Side-chain replacements in a minibinder against FanG

The target is the protein FanG from Enterobacterales: MKKLYKAITVICILMSNLQSAQGATKSVQVPIRTEVKIPTCQLEIDSSIDFSFVKIEDIISSRATSKEANLNFRCDAHVDNVRIMFVPGSNRTSSDKRVMHSGTTGLGYSLQWSRASSGYSDIGFNTQYQWSDSDAYQNLLSGKLRLKPVSFPGESLSKEGKVSSTINIEVTYD

The starting design is a minibinder of 77 residues: EEEVEEVRLPEDDDPIVVFVEIEEEDDNGGRVRVLRIGFFAYPFSDDDEISEEEREEIREEMRERAEEFVEEVREEL

A model of the two together, with the target as the first chain:
């Protein structure tokens, strides 16, 4: 039963390869019935973020090292009104939404985000931000994330050991 | 068992596995793409020095957890 999934994906790639290999008289009217296609888009991240061994004293004193990652939104055509939101996997944040809970008492993360040529801004989790500029042709949006282990407000961090956390990056566009 | 080939973890001791999950939702006029990233931390006290043997053991456990996370994401798709 995997034949159908592979056939669909491979058809897009193989149609260009197999049809090209067959000697391409591409006489075609493009059917207008496929009007108003939403561009195909992908979110990409191309740097790793490393926190593995972090001293609790550094977290508590706000001296833990921030880590950066590049985040890109790439489409095959122009896109409008691109918005981004960072959603913690834990579903928990500080009251000001600036710190997500890690899943372990006392440990949180703060996030900064930068659009391409802008400086970093502190961001709120579960809060939507505009990513695209109005009136400009855009099919690639660039950004950077900066994530930092911090104390979670109102909790004490004393537990050692592995902590696993997730963030969902949601991008909405028209 | 498919190992994560050619993934060269940082030589220092802070592996984070970033996973990509892309979900497209067409809901009456909007589209949503979701990228889920996972990351790990190991908080430790100043009073506890982690031996080189313990560090290597923890790195191996983190690699195993990263492989499990990838499998979990693949099963959701």

All structures and effects on binding described here come from computed models of the complex, and none has been measured.

The first mutant has tyrosine in place of the binder's Phe44, a third-strand residue that lies against target Phe53, Val54 and Lys55 and forms backbone hydrogen bonds with Val54 and Ile56. Predicted affinity is essentially unchanged, and the starting design remains the running best. Tyrosine keeps all these contacts, so its hydroxyl appears to add little.

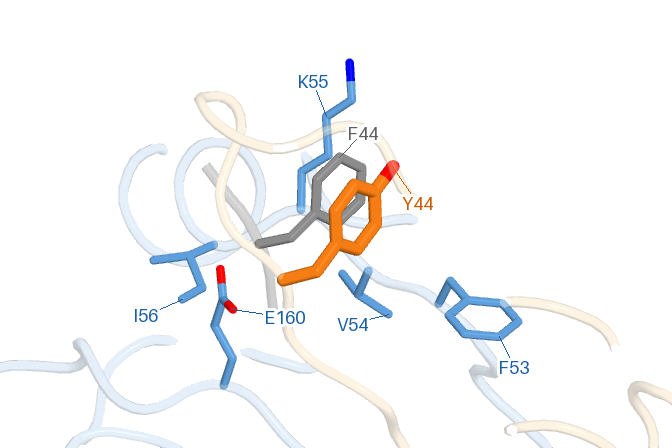
Tyrosine in place of Phe44 beside target Phe53, Val54 and Lys55, with the old side chain gray, the new one orange and target residues blue. Here and below, any dashes link polar atoms that lie close in one sampled model; the text follows the consensus of the predictions, so the two can differ.

The next mutant has lysine in place of Phe39, glutamine in place of Ala41, tyrosine in place of Phe44 and proline in place of Asp46. Phe39 sits among target Phe51, Met100, Tyr109, Leu147 and Ile167, Ala41 pairs with the backbone of target Val163, and Asp46 lies near the like charge of target Glu57. Predicted affinity falls sharply, and the binder cannot be placed reliably. Putting a charge into the hydrophobic pocket around Phe39 is a plausible cause, although that replacement is not tested alone.

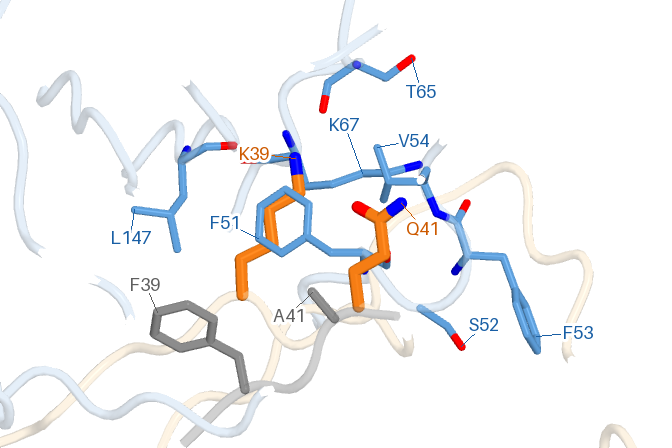
Lysine in place of Phe39 and glutamine in place of Ala41, laid onto the earlier pose near target Phe51, Val54 and Leu147.

Proline in place of Arg31, isoleucine in place of Pro43, tyrosine in place of Phe44 and proline in place of Ser45 are tried together. Arg31 touches target Ile38 and Tyr173, Pro43 touches target Ile56 and Val163, and Ser45 hydrogen-bonds to target Glu160. Predicted affinity rises, and this mutant becomes the running best. Ile43 meets target Leu107, Glu160 and Val163, while Pro31 and Pro45 rest on target Tyr173 and Glu160, respectively. Better hydrophobic packing by Ile43 may contribute, but the gain belongs to the set.

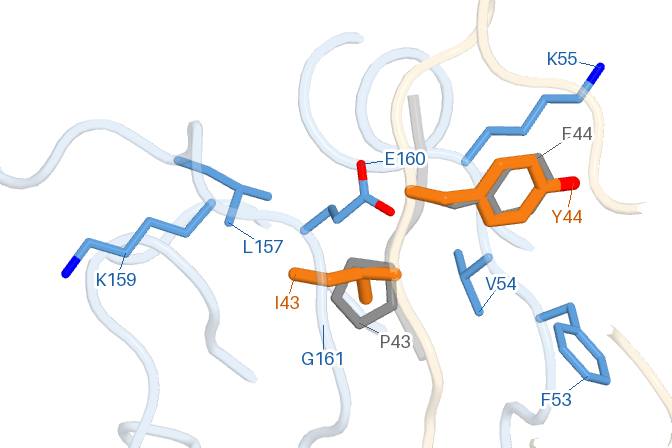
Isoleucine in place of Pro43 and tyrosine in place of Phe44, with target Phe53, Lys55, Leu157 and Glu160.

Isoleucine in place of Gly38 adds a side chain where the binder only grazes target Ser165 and Thr166. Predicted affinity is higher, and the replacement is carried forward. Ile38 lies against target Thr166, and binder Ile43 now reaches target Ile59. A beta-branched residue favors strand geometry more than glycine does, so it may steady the strand as well as add contact.

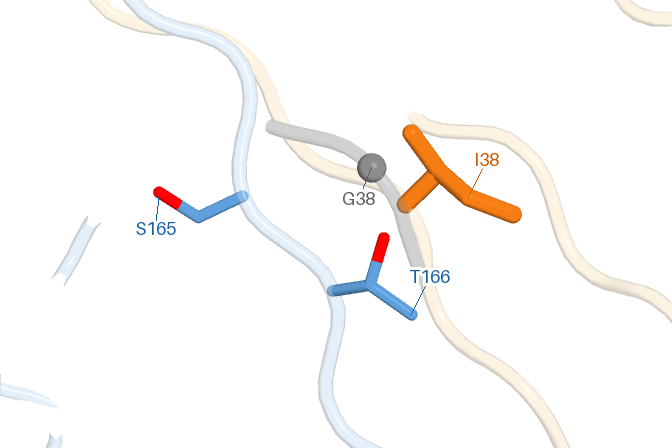
Isoleucine in place of Gly38, beside target Ser165 and Thr166.

Another mutant combines arginine in place of Glu6, isoleucine in place of Val17, alanine in place of Leu35 and methionine in place of Ala41. Glu6 has no stable contact, Val17 skims target Ser47 and Ile49, Leu35 nestles against target Leu43, Ile45 and Ile169, and Ala41 touches target Phe51. Predicted affinity is much lower. Ala35 keeps only its backbone bond, while Ile17 meets target Ile49 and Met41 extends to target Val54, Ile59 and Leu107. Lost leucine packing or crowding by methionine could be responsible.

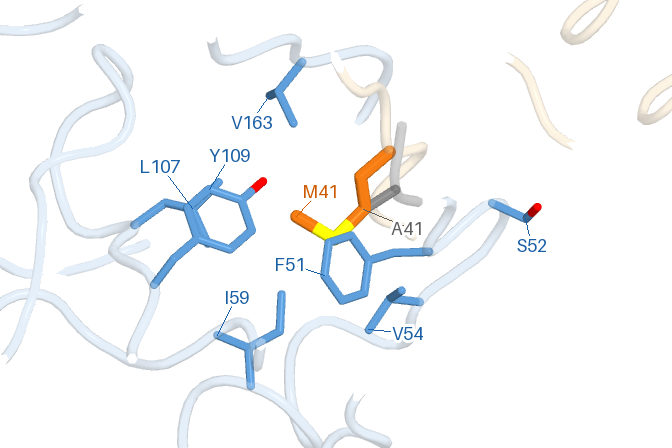
Methionine in place of Ala41, among target Phe51, Val54, Ile59 and Leu107.

Tryptophan in place of Glu21 changes a second-strand residue that brushes target Gln42 and Leu43. Predicted affinity falls. The tryptophan finds no lasting partner on the target, and the binder shifts, trading some contacts for others. The local contacts do not explain the loss.

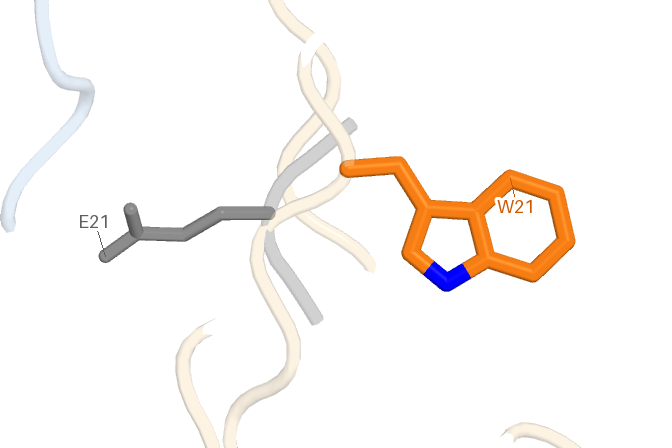
Tryptophan in place of Glu21, with the old binder laid onto the new pose and no target residue near enough to draw.

With tryptophan in place of Tyr44, whose ring lies along target Phe53, Val54 and Lys55, predicted affinity is lower. The same contacts and backbone bonds persist in a shifted pose. Since phenylalanine and tyrosine perform alike here, the site may accommodate a single ring better than the larger indole.

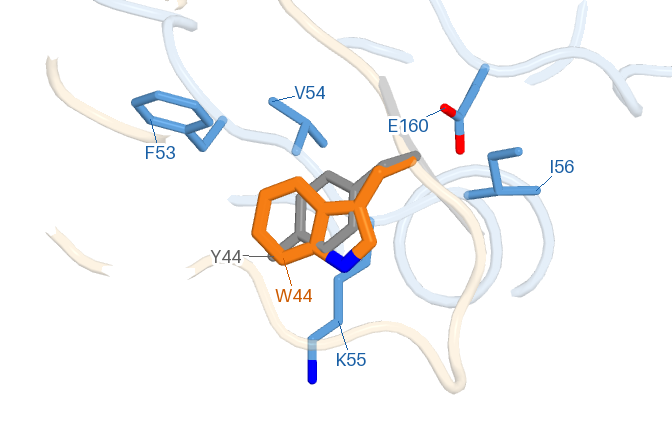
Tryptophan in place of Tyr44, beside target Phe53, Val54, Lys55 and Ile56.

Phenylalanine in place of Glu2 alters the binder's N-terminal loop, at a position with no regular target contact. This mutant has lower predicted affinity. The ring makes no stable contact either, and binder Phe19 leaves target Ser47. Any effect is probably indirect.

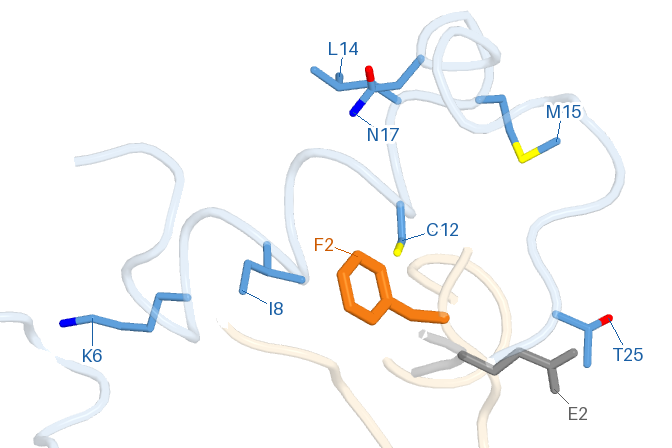
Phenylalanine in place of Glu2, with target Ile8, Leu14 and Met15.

Threonine in place of Ile37 changes a third-strand residue that contacts target Ile45 and Ile169 and pairs with the backbone of Ile167. Predicted affinity falls. Thr37 keeps the pairing and adds a hydrogen bond to the same backbone, but loses both hydrophobic contacts. The extra bond apparently does not make up for nonpolar packing between the target's isoleucines.

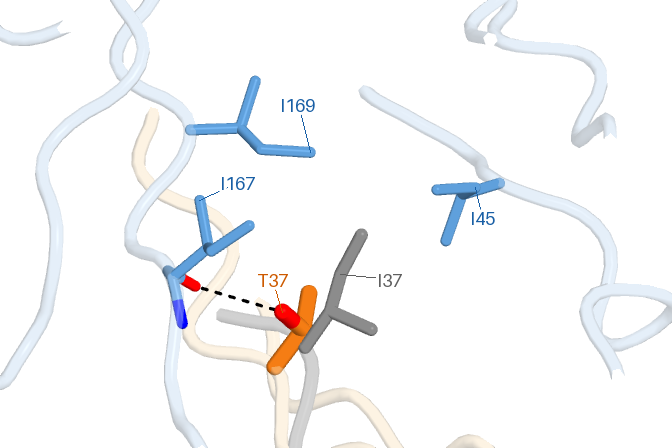
Threonine in place of Ile37, among target Ile45, Ile167 and Ile169.

In the binder's helix, arginine is tried in place of Met62, which touches target Ser52 and Lys162. Predicted affinity is lower than for the running best. Arg62 forms a salt bridge with target Asp50 and a hydrogen bond to the backbone of Ser52, but the Lys162 contact disappears and the pose shifts. The cost of desolvating a positive charge near that lysine may outweigh the new bonds.

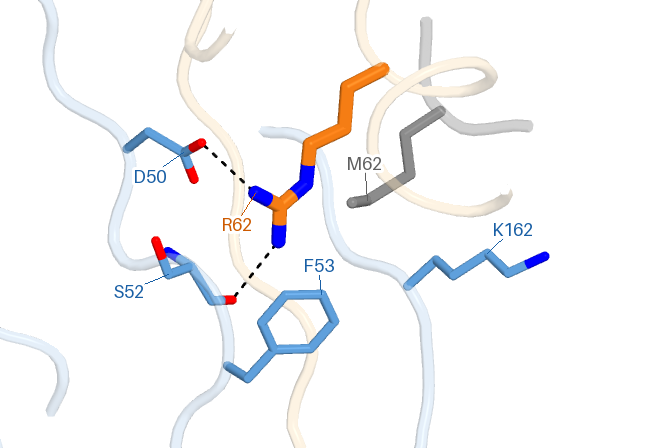
Arginine in place of Met62, with target Asp50, Ser52 and Lys162.

The next mutant carries leucine in place of Phe40, alanine in place of Tyr42, glutamate in place of Arg55 and phenylalanine in place of Arg59. Phe40 covers target Ser164, Tyr42 contacts target Phe53, Gly161 and Lys162, Arg55 also meets Phe53, and Arg59 bonds with target Asp50 and Ser52. Predicted affinity falls steeply, and no dependable binding arrangement emerges. Removing two aromatic rings and a salt bridge together probably takes away too much, though the individual costs cannot be separated.

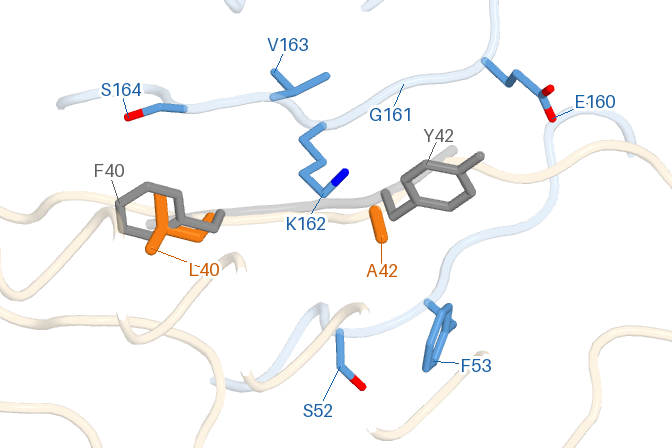
Alanine in place of Tyr42 and leucine in place of Phe40, with target Phe53, Lys162 and Ser164.

Glutamine in place of Met62 revisits the helix position next to target Ser52 and Lys162. Predicted affinity holds level, and the running best keeps methionine. Gln62 makes only a glancing contact with Ser52. Methionine's packing therefore seems dispensable, suggesting that the earlier loss came from arginine's charge or size.

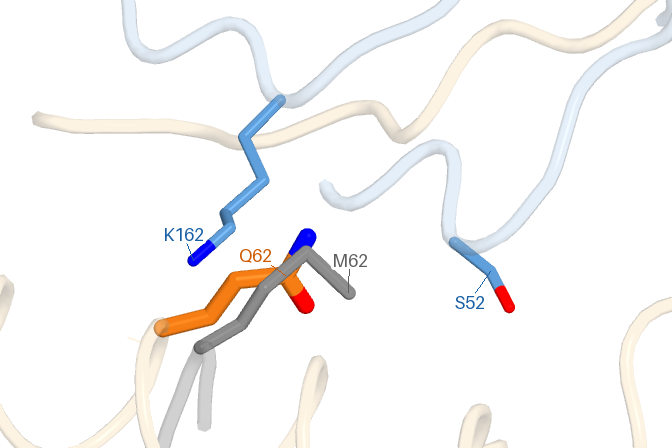
Glutamine in place of Met62, beside target Ser52 and Lys162.

Leucine in place of Phe40, the ring over target Ser164, is then tested alone. Predicted affinity is far lower. Leu40 still touches Ser164, while binder Arg36 loses its packing against target Asn168. These modest changes do not account for so large a loss, although a flat ring may cover the target strand or support the binder's fold better. This replacement could explain much of the loss in the combined mutant that included it.

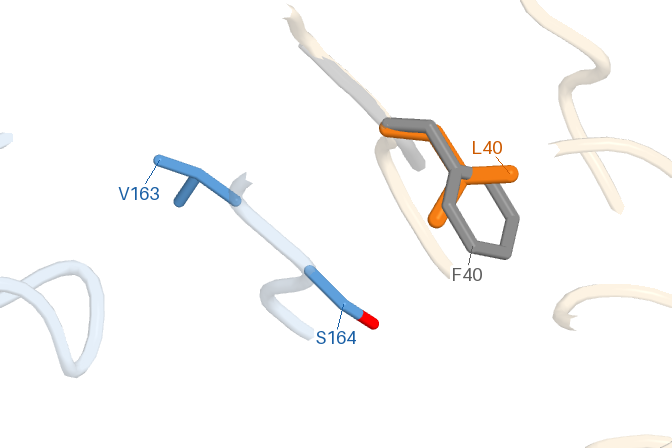
Leucine in place of Phe40, beside target Val163 and Ser164.

Leucine in place of Glu5 modifies the binder's first strand, where the glutamate has only a faint contact with target Ile11. Predicted affinity rises, making this the running best. Leu5 has no consistent target contact, and the shifted pose brings binder Glu24 near the like charge of target Glu170. The contacts offer no explanation for the gain, which might arise within the binder's own sheet.

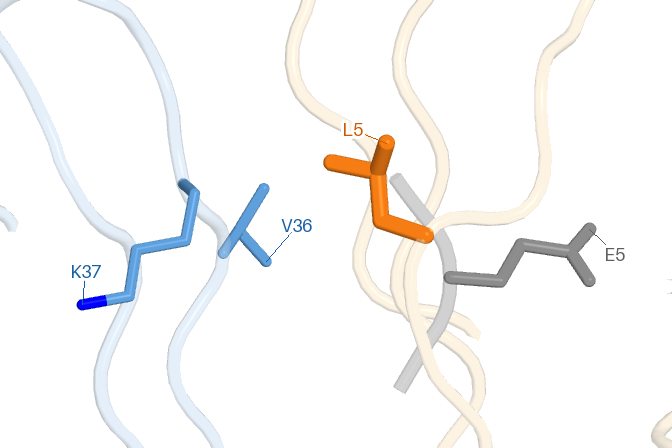
Leucine in place of Glu5 near target Val36 and Lys37, with the old binder laid onto the new pose.

Arginine in place of Glu21 reverses the charge of a residue that has no stable target contact in the running best. A large fall in predicted affinity follows. Arg21 also lacks a partner, and the salt bridge from binder Arg59 to target Asp50 is lost as the pose shifts. Because tryptophan also fares worse here, glutamate may help indirectly to maintain the binder's shape or placement.

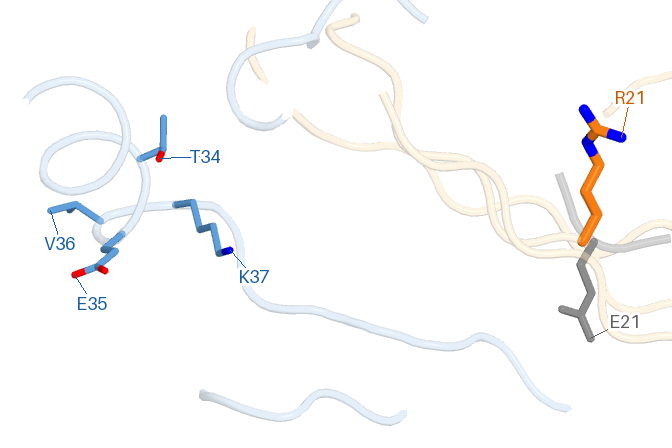
Arginine in place of Glu21, with target Thr34, Glu35, Val36 and Lys37.

Alanine in place of Ile43 shortens a side chain that contacts target Leu107 and Val163, at a position paired with the backbone of Gly161. Predicted affinity is much lower. The binder adopts a different pose, with Ala43 against target Val171, far along the target strand. This suggests that a larger nonpolar residue at position 43 helps hold the strands in register.

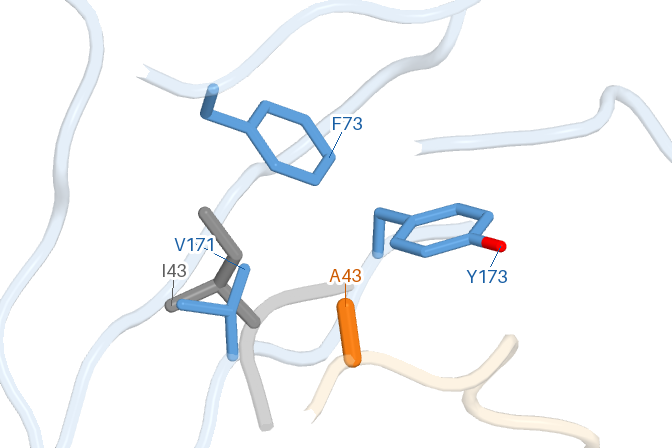
Alanine in place of Ile43 near target Phe73, Val171 and Tyr173, with the old binder laid onto the new pose.

Leucine in place of Pro15 changes a binder loop that rests on target Ser48 and Asp50. Predicted affinity falls. Leu15 scarcely reaches Asp50, and binder Val18 takes over from Phe19 against target Ile45. Proline's rigidity may keep this loop in a shape that fits the target.

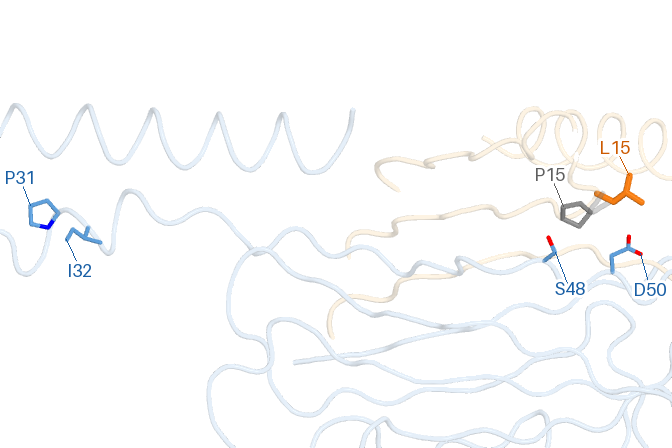
Leucine in place of Pro15, with target Pro31, Ile32, Ser48 and Asp50.

A further mutant has tryptophan in place of Phe19, glutamine in place of Val34, isoleucine in place of Pro45 and leucine in place of Ile58. Phe19 touches target Ile45, Val34 touches target Asn168 and Glu170, Pro45 meets target Glu160, and Ile58 meets target Phe53. Predicted affinity falls sharply, and the binder sits differently. Its new Ile45 contacts target Ile56, Ile59 and Glu160, Gln34 hydrogen-bonds to target Thr172, Leu58 moves to target Lys162, and Trp19 only grazes target Leu43. The rearrangement probably costs more than these contacts supply, but no single replacement can be blamed.

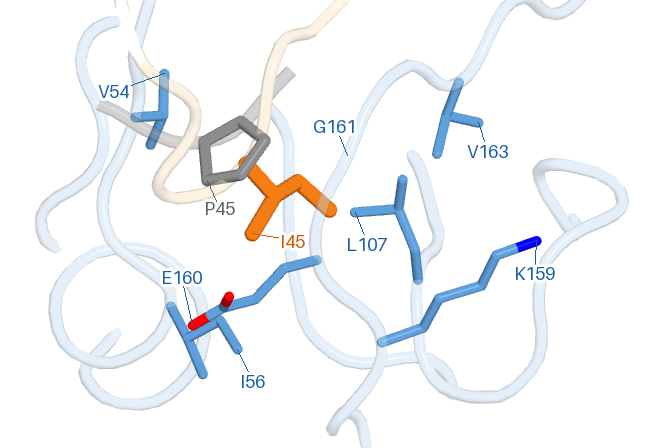
Isoleucine in place of Pro45 near target Ile56, Glu160 and Gly161, with the old binder laid onto the new pose.

The best design overall carries Leu5, Pro31, Ile38, Ile43, Tyr44 and Pro45, and its predicted affinity is much higher than that of the starting design. Its sequence is: EEEVLEVRLPEDDDPIVVFVEIEEEDDNGGPVRVLRIIFFAYIYPDDDEISEEEREEIREEMRERAEEFVEEVREEL

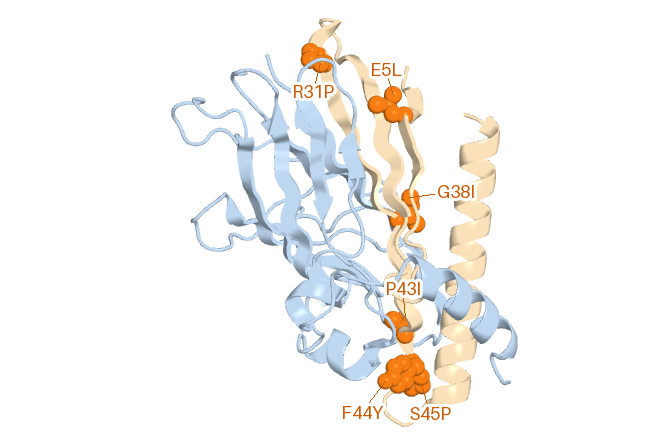
The final complex, with the target pale blue, the binder pale orange and side chains that differ from the start as orange spheres.

The predictions favor a binder whose third strand pairs, backbone to backbone, with target residues Gly161 to Val171 and, near its end, with Ser52 to Ile56. Along this strand they favor hydrophobic side chains: Leu35 against target Leu43 and Ile45, Ile37 against target Ile169, Phe39 in the pocket of target Phe51, Tyr109 and Leu147, and Ile43 against target Leu107 and Val163. Single replacements support this at binder positions 37 and 43, whereas the evidence for Leu35, Phe39, a small Ala41 and an aromatic Tyr42 comes from contacts and combined mutants. The models also prefer isoleucine to glycine at 38, phenylalanine to leucine at 40, and a single aromatic ring at 44.

Elsewhere in the binder, the predictions favor proline at 15, an uncharged residue at 62 and, for reasons the contacts leave open, leucine at 5 and glutamate at 2 and 21. They disfavor shrinking the strand's hydrophobic anchors or making them polar, and in these mutants a new hydrogen bond or salt bridge is not enough to raise predicted affinity.